The site on this thioesterase poses a mixed chemical problem. An antibody Fv must satisfy exposed backbone groups, charged side chains and nonpolar patches spread over an N-terminal loop, several strands and a C-terminal helix.

Target sequence: MKNWPLETEIPINWGDMDAFNHVNNIIFLRWCETARIELFRKIWGDVAINMVEILNKDGVGPILANFNINYKNPVSYPNSILIKTRVSKIGNSSFGVEHILYIKKKQPIIAAEASSIIVMVNYKSGDKFILDDQNKNMLYEFS

Starting design: VH: QITLKESGPTLVKPTQTLTLTCTFSGFSVSEPFAIISWIRQPPGKALEWLALIRAQGLKHNNPSLKSRLTVTKDTSKNQVVLTMTNMDPVDTATYYCARSNPLDPEEYWGQGTLVTVSS VL: DIQMTQSPSSLSTSVGDRVTITCRASQGVYDELAWYQQKPGKAPKLLIYEATNLASGVASRFSGSGSGTDFTFTISSLQPEDVATYFCQQLVSFPLTFGQGTKLEIK

A model of the two together, with the target as the first chain:
Amino acid sequence: MKNWPLETEIPINWGDMDAFNHVNNIIFLRWCETARIELFRKIWGDVAINMVEILNKDGVGPILANFNINYKNPVSYPNSILIKTRVSKIGNSSFGVEHILYIKKKQPIIAAEASSIIVMVNYKSGDKFILDDQNKNMLYEFS
Amino acid sequence: QITLKESGPTLVKPTQTLTLTCTFSGFSVSEPFAIISWIRQPPGKALEWLALIRAQGLKHNNPSLKSRLTVTKDTSKNQVVLTMTNMDPVDTATYYCARSNPLDPEEYWGQGTLVTVSS
Amino acid sequence: DIQMTQSPSSLSTSVGDRVTITCRASQGVYDELAWYQQKPGKAPKLLIYEATNLASGVASRFSGSGSGTDFTFTISSLQPEDVATYFCQQLVSFPLTFGQGTKLEIK
């Protein structure tokens, strides 16, 4: 049974609308970033997203290598965005993250869909980090 | 060979708490990827999804049942447990547990257990 | 909650006929749609996952199509053992709702 284990709700800000009376497309990337960071916190805790803690431990943390988004419907204030997030593919030192963005309405509408590639790196050395079984198991928890 | 078996009472009085246990063979509830779901089906009616619990303990409950549902995992007994409070005659149904995996299409279902709620 | 509406609610047709069952979601679910077969007194059996993919060991006469909100389940040539109730289920948003079912019978 495959599903979307994580949901993030973000209220739409009036100030994020542009001259075309819709939320600027670049704001969608920030919404996805918010959902992605929430995913990382659930997998690794606050330590994984705090650079001071990363540098004090083994220096290993995530980096965004690729991001793709397809815009389906415009978004306007007032409303909220519901973001479904899951891990898609798990490689040796990388994994995919997928999002579906819904406009929160009586009958929700898909606003956008997104995918990204995350690479685990050692920030001290710059080398890729090979995912161990424990990290893979936590990534599978959100697949 | 993976098998699942639901066990628990078949008759429950209104307001009582139902506890159902799903016991696994050929599979550990601690293995990665496992998703254990609870589904019910009132006689002659549609399937209703109740809850799931994932290998590391992430869980989701059907919000229409509010706080009536609790799903827990007992790794020492290789079991997943559903607890449902304040039972009502409308909760009469066959209750199923099922195991799925996000990485492959195989699903395993228990045989189901009919739970009747009446005085 | 995402409502899943199946059509028709029941269907009676002849062996060898093509059977078509539809499922409509109240909001977009992409390809996160499963089809199940349930025979009387038995647990449901997964036939189709991700809208179009056959589950392991499922006969090739079964197929699924569609994406977004409109989905179709097809039996290319009905066999006697296909008499059952068929359910769709969406897997995007909790609760993971099922359609109301389609009862398939042979004339």

Every structure and outcome here comes from computational prediction, and none has been confirmed by experiment. Binder residues are marked VH or VL, and unmarked residues belong to the target. Numbering runs sequentially along each chain and follows no antibody scheme.

VH Q56, in CDR-H2, rests against M138 and E141 of the target helix, and its backbone hydrogen-bonds to E141. Is the VH Q56M mutant predicted to gain or lose affinity relative to the start?

Result: It loses a great deal of predicted affinity. No reliable bound structure emerges, so the contacts cannot explain why exchanging an amide for a thioether costs so much.

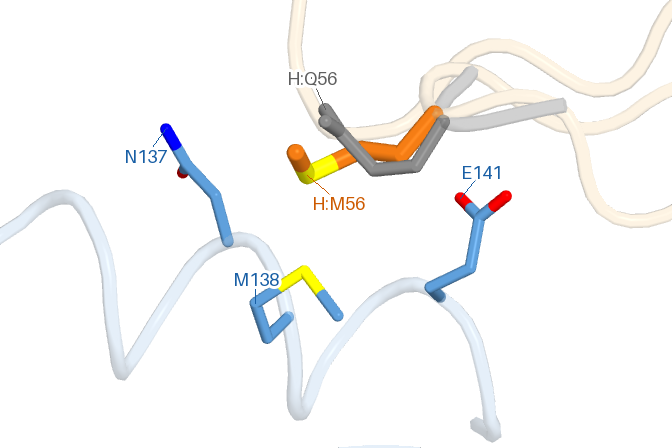
VH Q56M near N137, M138 and E141, with the old side chain gray, the new one orange and target residues blue. The close-ups each come from a single predicted structure, whose polar contacts are dashed; the discussion ignores those that don't recur across predictions.

VH R54 hydrogen-bonds to N3 and the backbones of E141 and S143. The VH A55 backbone bonds to E141, and VL L91 in CDR-L3 touches M1. Is binding expected to be tighter or looser after VH R54G/A55R with VL L91F?

Result: Much looser in the prediction, with no dependable pose. Losing arginine's hydrogen bonds is a plausible cause, although the three mutations are not separated.

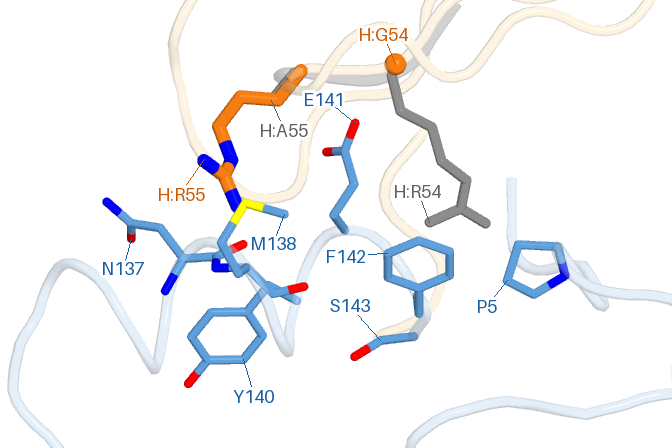
VH R54G/A55R laid onto the earlier design's pose, near P5, E141 and S143.

VH F33 in CDR-H1 lies against Y140, VH L58 in CDR-H2 covers E141 and F142, and the VL G28 backbone in CDR-L1 bonds to Y102. Does VH F33Y/L58I with VL G28R improve predicted binding?

Result: No, it makes predicted binding far worse, and the binder's placement is uncertain. Added bulk or altered branching may disturb these loops.

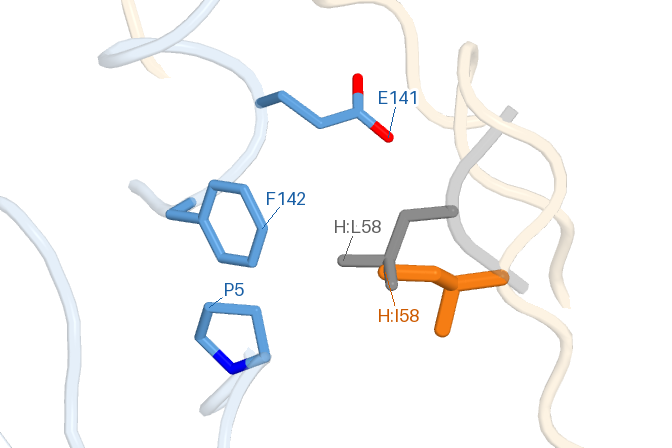
VH L58I beside P5, E141 and F142.

VH P32 in CDR-H1 meets N137, while VL L91 and VL F94 in CDR-L3 meet M1 and P5. Compared with the start, does VH P32S with VL L91F/F94H have improved modelled binding?

Result: No, modelled binding is on a par, and the start is kept. Serine hydrogen-bonds to N137 and phenylalanine reaches M1 and N3, but histidine only grazes P5. Gains and losses may cancel.

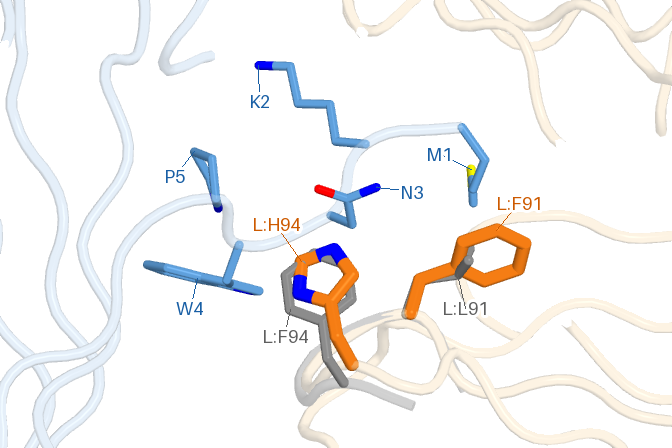
VL L91F/F94H alongside target residues M1 to P5.

In CDR-H3, VH S100 contacts M1 and VH L103 contacts Y140. What does VH S100R/L103T do to computed binding?

Result: It severely impairs computed binding and leaves no trustworthy pose. Arginine may be too large for the space beside M1, though the threonine could also contribute.

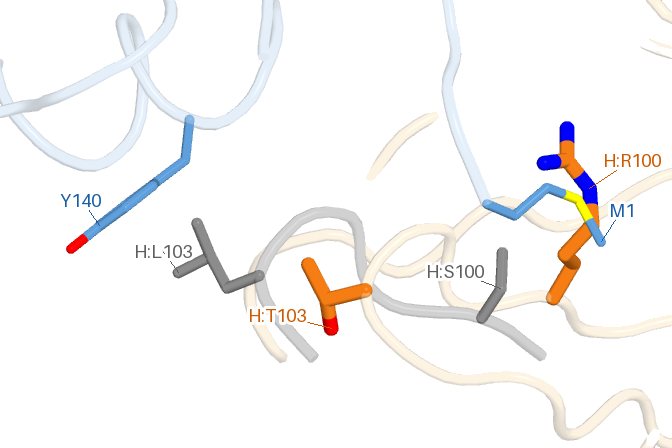
VH S100R/L103T with M1 and Y140.

VL Y30, in CDR-L1, leans on E113 in a target strand. Does VL Y30V gain or lose predicted affinity?

Result: It gains predicted affinity by a wide margin and becomes the best design so far. Valine keeps the E113 contact and adds I100. A compact nonpolar side chain probably fits these strands better than a long aromatic one.

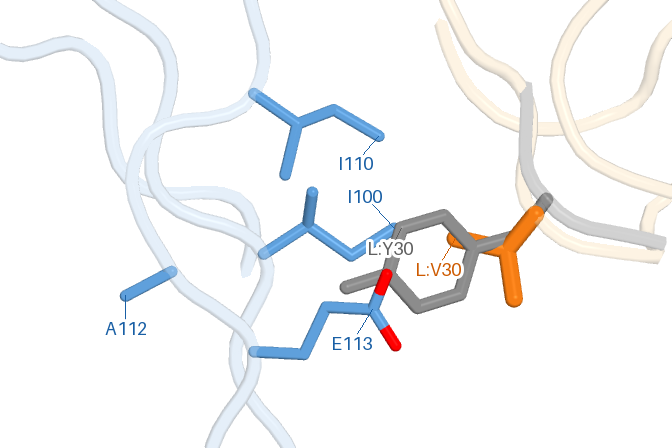
VL Y30V among I100, I110, A112 and E113.

In this design VH S100 only brushes M1, and VH P102 in the same loop sits against S143. Is the VH S100A/P102V mutant expected to be a better binder?

Result: Yes, it is the better predicted binder, and both mutations are carried forward. Alanine settles against M1, while valine touches Y140 and S143 and makes a backbone hydrogen bond to K2. VL E32 also gains a bond to W4. Replacing proline may let the loop fit more closely, but neither mutation is tested alone.

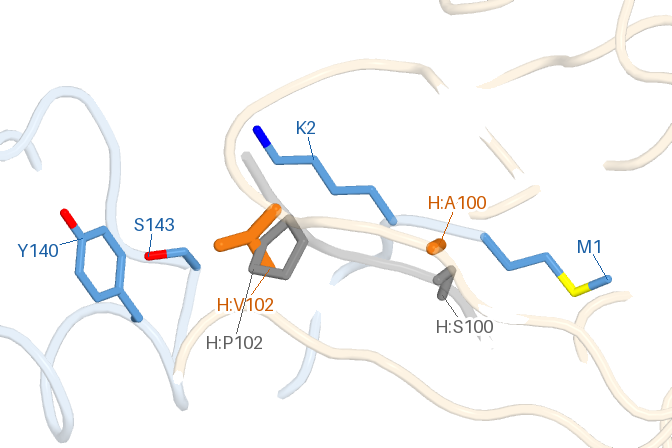
VH S100A/P102V with M1, K2, Y140 and S143.

VH F33 lies against Y140, its neighbour VH A34 has no steady target contact, and VL V29 in CDR-L1 skims Y102. Is modelled binding tighter or looser after VH F33G/A34L with VL V29I?

Result: Tighter as modelled, so all three mutations join the best design so far. Glycine hardly reaches Y140, leucine makes no steady contact, and isoleucine skims Y102 and I110. However, VH P32 now meets Y140 and the VH D104 backbone bonds to K2, suggesting an indirect benefit as the loops resettle.

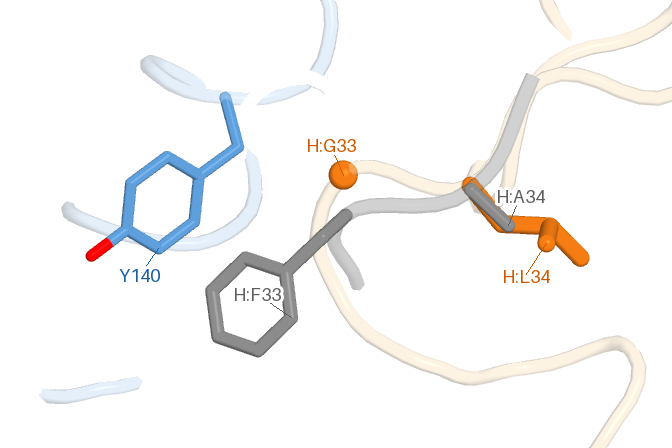
VH F33G/A34L near Y140.

VH R54 still bonds to N3, E141 and S143 and touches P5, while VH Q56 lies along N137, M138 and E141. Does VH R54G/Q56M improve predicted binding?

Result: No, predicted binding is far worse. Methionine preserves glutamine's contacts, but glycine retains only a faint touch on E141, and VH H60 loses its bond to the P5 backbone. This points to the missing arginine, although VH Q56M is also damaging alone in the starting design.

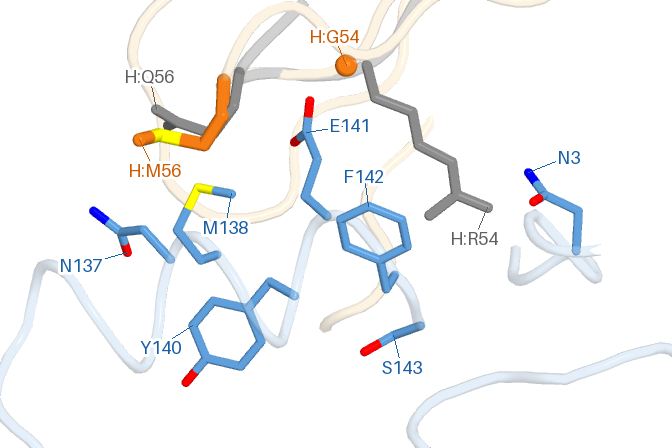
VH R54G/Q56M with N3, N137, M138, E141 and S143.

VH A100 touches M1. In CDR-L3, VL V92 nestles among K84, I100 and Y102, and VL L96 meets N3. Compared with the best design so far, does VH A100S with VL V92I/L96Y have improved computed binding?

Result: No, computed binding declines sharply. Tyrosine adds a hydrogen bond to N3, but serine scarcely reaches M1, and isoleucine trades K84 and Y102 for W4. The larger VL side chains may displace the loop, though the cause is not isolated.

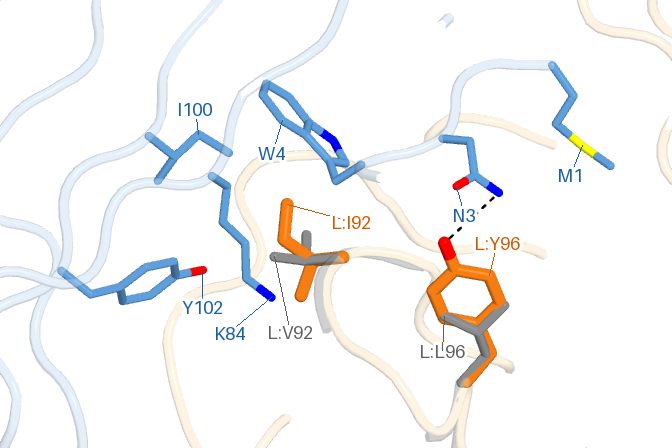
VL V92I/L96Y with N3, W4, K84, I100 and Y102.

VH L58 covers E141 and F142, and VH V102 contacts K2, Y140 and S143. What does VH L58N/V102E do to predicted binding?

Result: It greatly impairs predicted binding, and no convincing complex forms. Both mutations put polar groups where nonpolar ones lay against the target, and glutamate might also be repelled by E141.

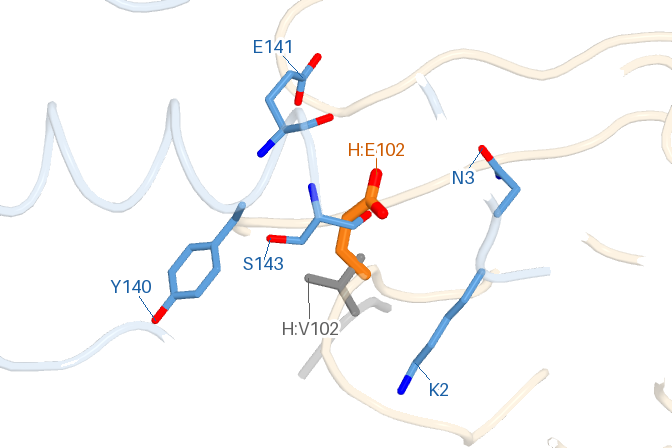
VH V102E laid onto the earlier design's pose, near K2, Y140, E141 and S143.

VH I35 in CDR-H1 brushes the target's first three residues. VL E32 in CDR-L1 bonds to W4 and forms a salt bridge with R86, and VL Q89 in CDR-L3 touches M1. Does VH I35M with VL E32Q/Q89M gain or lose predicted affinity?

Result: Neither gain nor loss is predicted, and the mutant is set aside. Both methionines keep the old contacts, and glutamine hydrogen-bonds to W4 and R86, though some contacts with M1 and K2 lapse elsewhere. A neutral hydrogen bond seems able to replace the salt bridge.

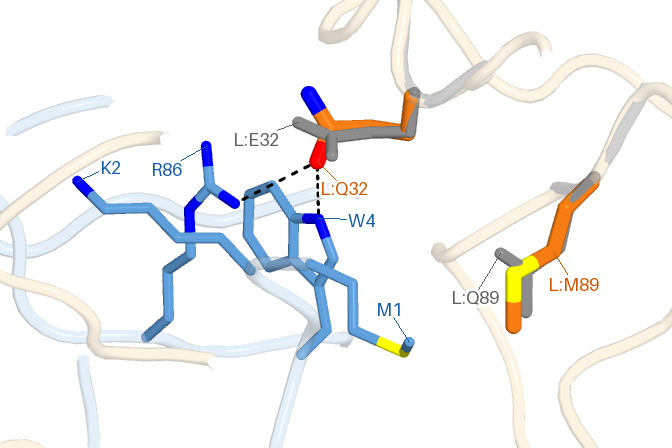
VL E32Q/Q89M with M1, K2, W4 and R86.

VH N101, in CDR-H3, makes only glancing contact with K2. Is the VH N101W mutant expected to be a better binder?

Result: No, the two are predicted to be on par, so asparagine stays. Tryptophan finds no lasting partner, probably leaving its bulk outside the interface. Backbone bonds from VH D104 to K2 and VL V92 to K84 disappear without evident cost.

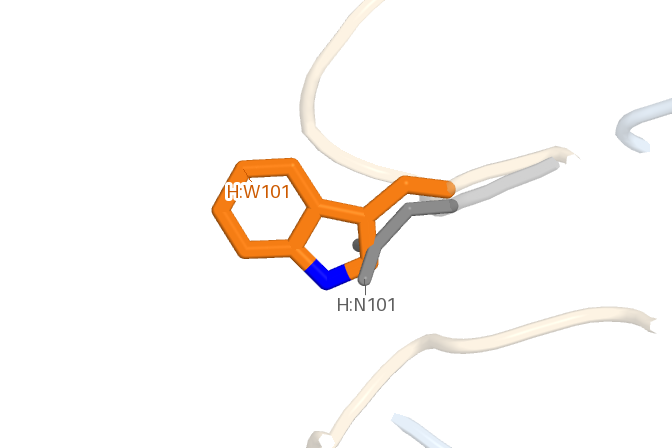
VH N101W, with no target residue close enough to be drawn.

VH A100 rests on M1 and VH L103 on Y140. Is computed binding tighter or looser after VH A100G/L103R?

Result: Neither, really, as computed, and the best design so far stands. Arginine still lies against Y140, perhaps through its aliphatic stem. Glycine nearly loses M1, and two backbone bonds to K2 vanish, so these contacts appear dispensable here.

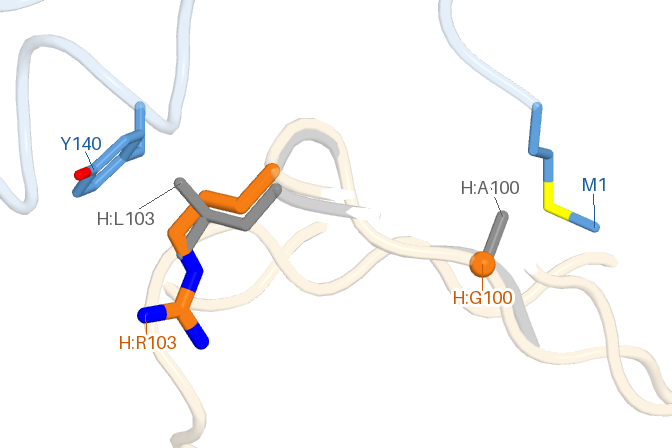
VH A100G/L103R with M1 and Y140.

VH R54 links N3 and P5 at one end of the target chain to E141 and S143 at the other, while VH L103 touches Y140. Does VH R54Q/L103I improve modelled binding?

Result: No, it makes modelled binding much worse. Isoleucine keeps Y140, but glutamine holds only E141. The binder shifts, with VH L58 leaving F142 and VH H60 losing its bond to P5. Glutamine probably lacks the reach and charge to bridge both ends.

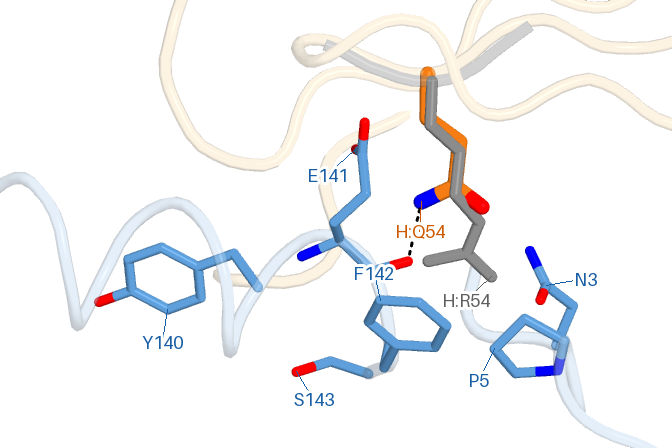
VH R54Q with N3, P5, E141 and S143.

The best design overall carries VH F33G/A34L/S100A/P102V and VL V29I/Y30V. It has a confidently modelled interface and is predicted to bind far better than the start.

Final design: VH: QITLKESGPTLVKPTQTLTLTCTFSGFSVSEPGLIISWIRQPPGKALEWLALIRAQGLKHNNPSLKSRLTVTKDTSKNQVVLTMTNMDPVDTATYYCARANVLDPEEYWGQGTLVTVSS VL: DIQMTQSPSSLSTSVGDRVTITCRASQGIVDELAWYQQKPGKAPKLLIYEATNLASGVASRFSGSGSGTDFTFTISSLQPEDVATYFCQQLVSFPLTFGQGTKLEIK

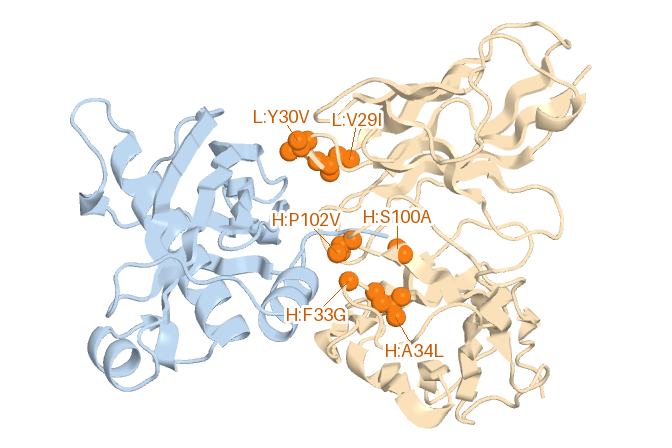
The whole final complex, with the target pale blue, the binder pale orange and side chains that differ from the start as orange spheres.

The predictions favor a binder that holds both ends of the target chain. Arginine at VH 54 bridges them, the backbone of VH 55 to 58 gathers around E141, and leucine at VH 58 covers F142. Glutamine is preferred to methionine at VH 56.

Against the strands, the predictions favor compact nonpolar side chains: valine at VL 30, the only gain traced to a single mutation, and probably valine at VL 92. Combined mutations also support a small residue at VH 100, valine at VH 102, and glycine at VH 33 alongside VH L34 and VL I29. A hydrogen-bonding partner for R86 seems sufficient at VL 32, while VH 101 and VH 103 tolerate some variety.

The changes to avoid appear to be shortening VH R54, crowding VH 100 or VL 92 and 96, and making VH 58 and 102 polar, though each of these warnings rests on mutants with several mutations.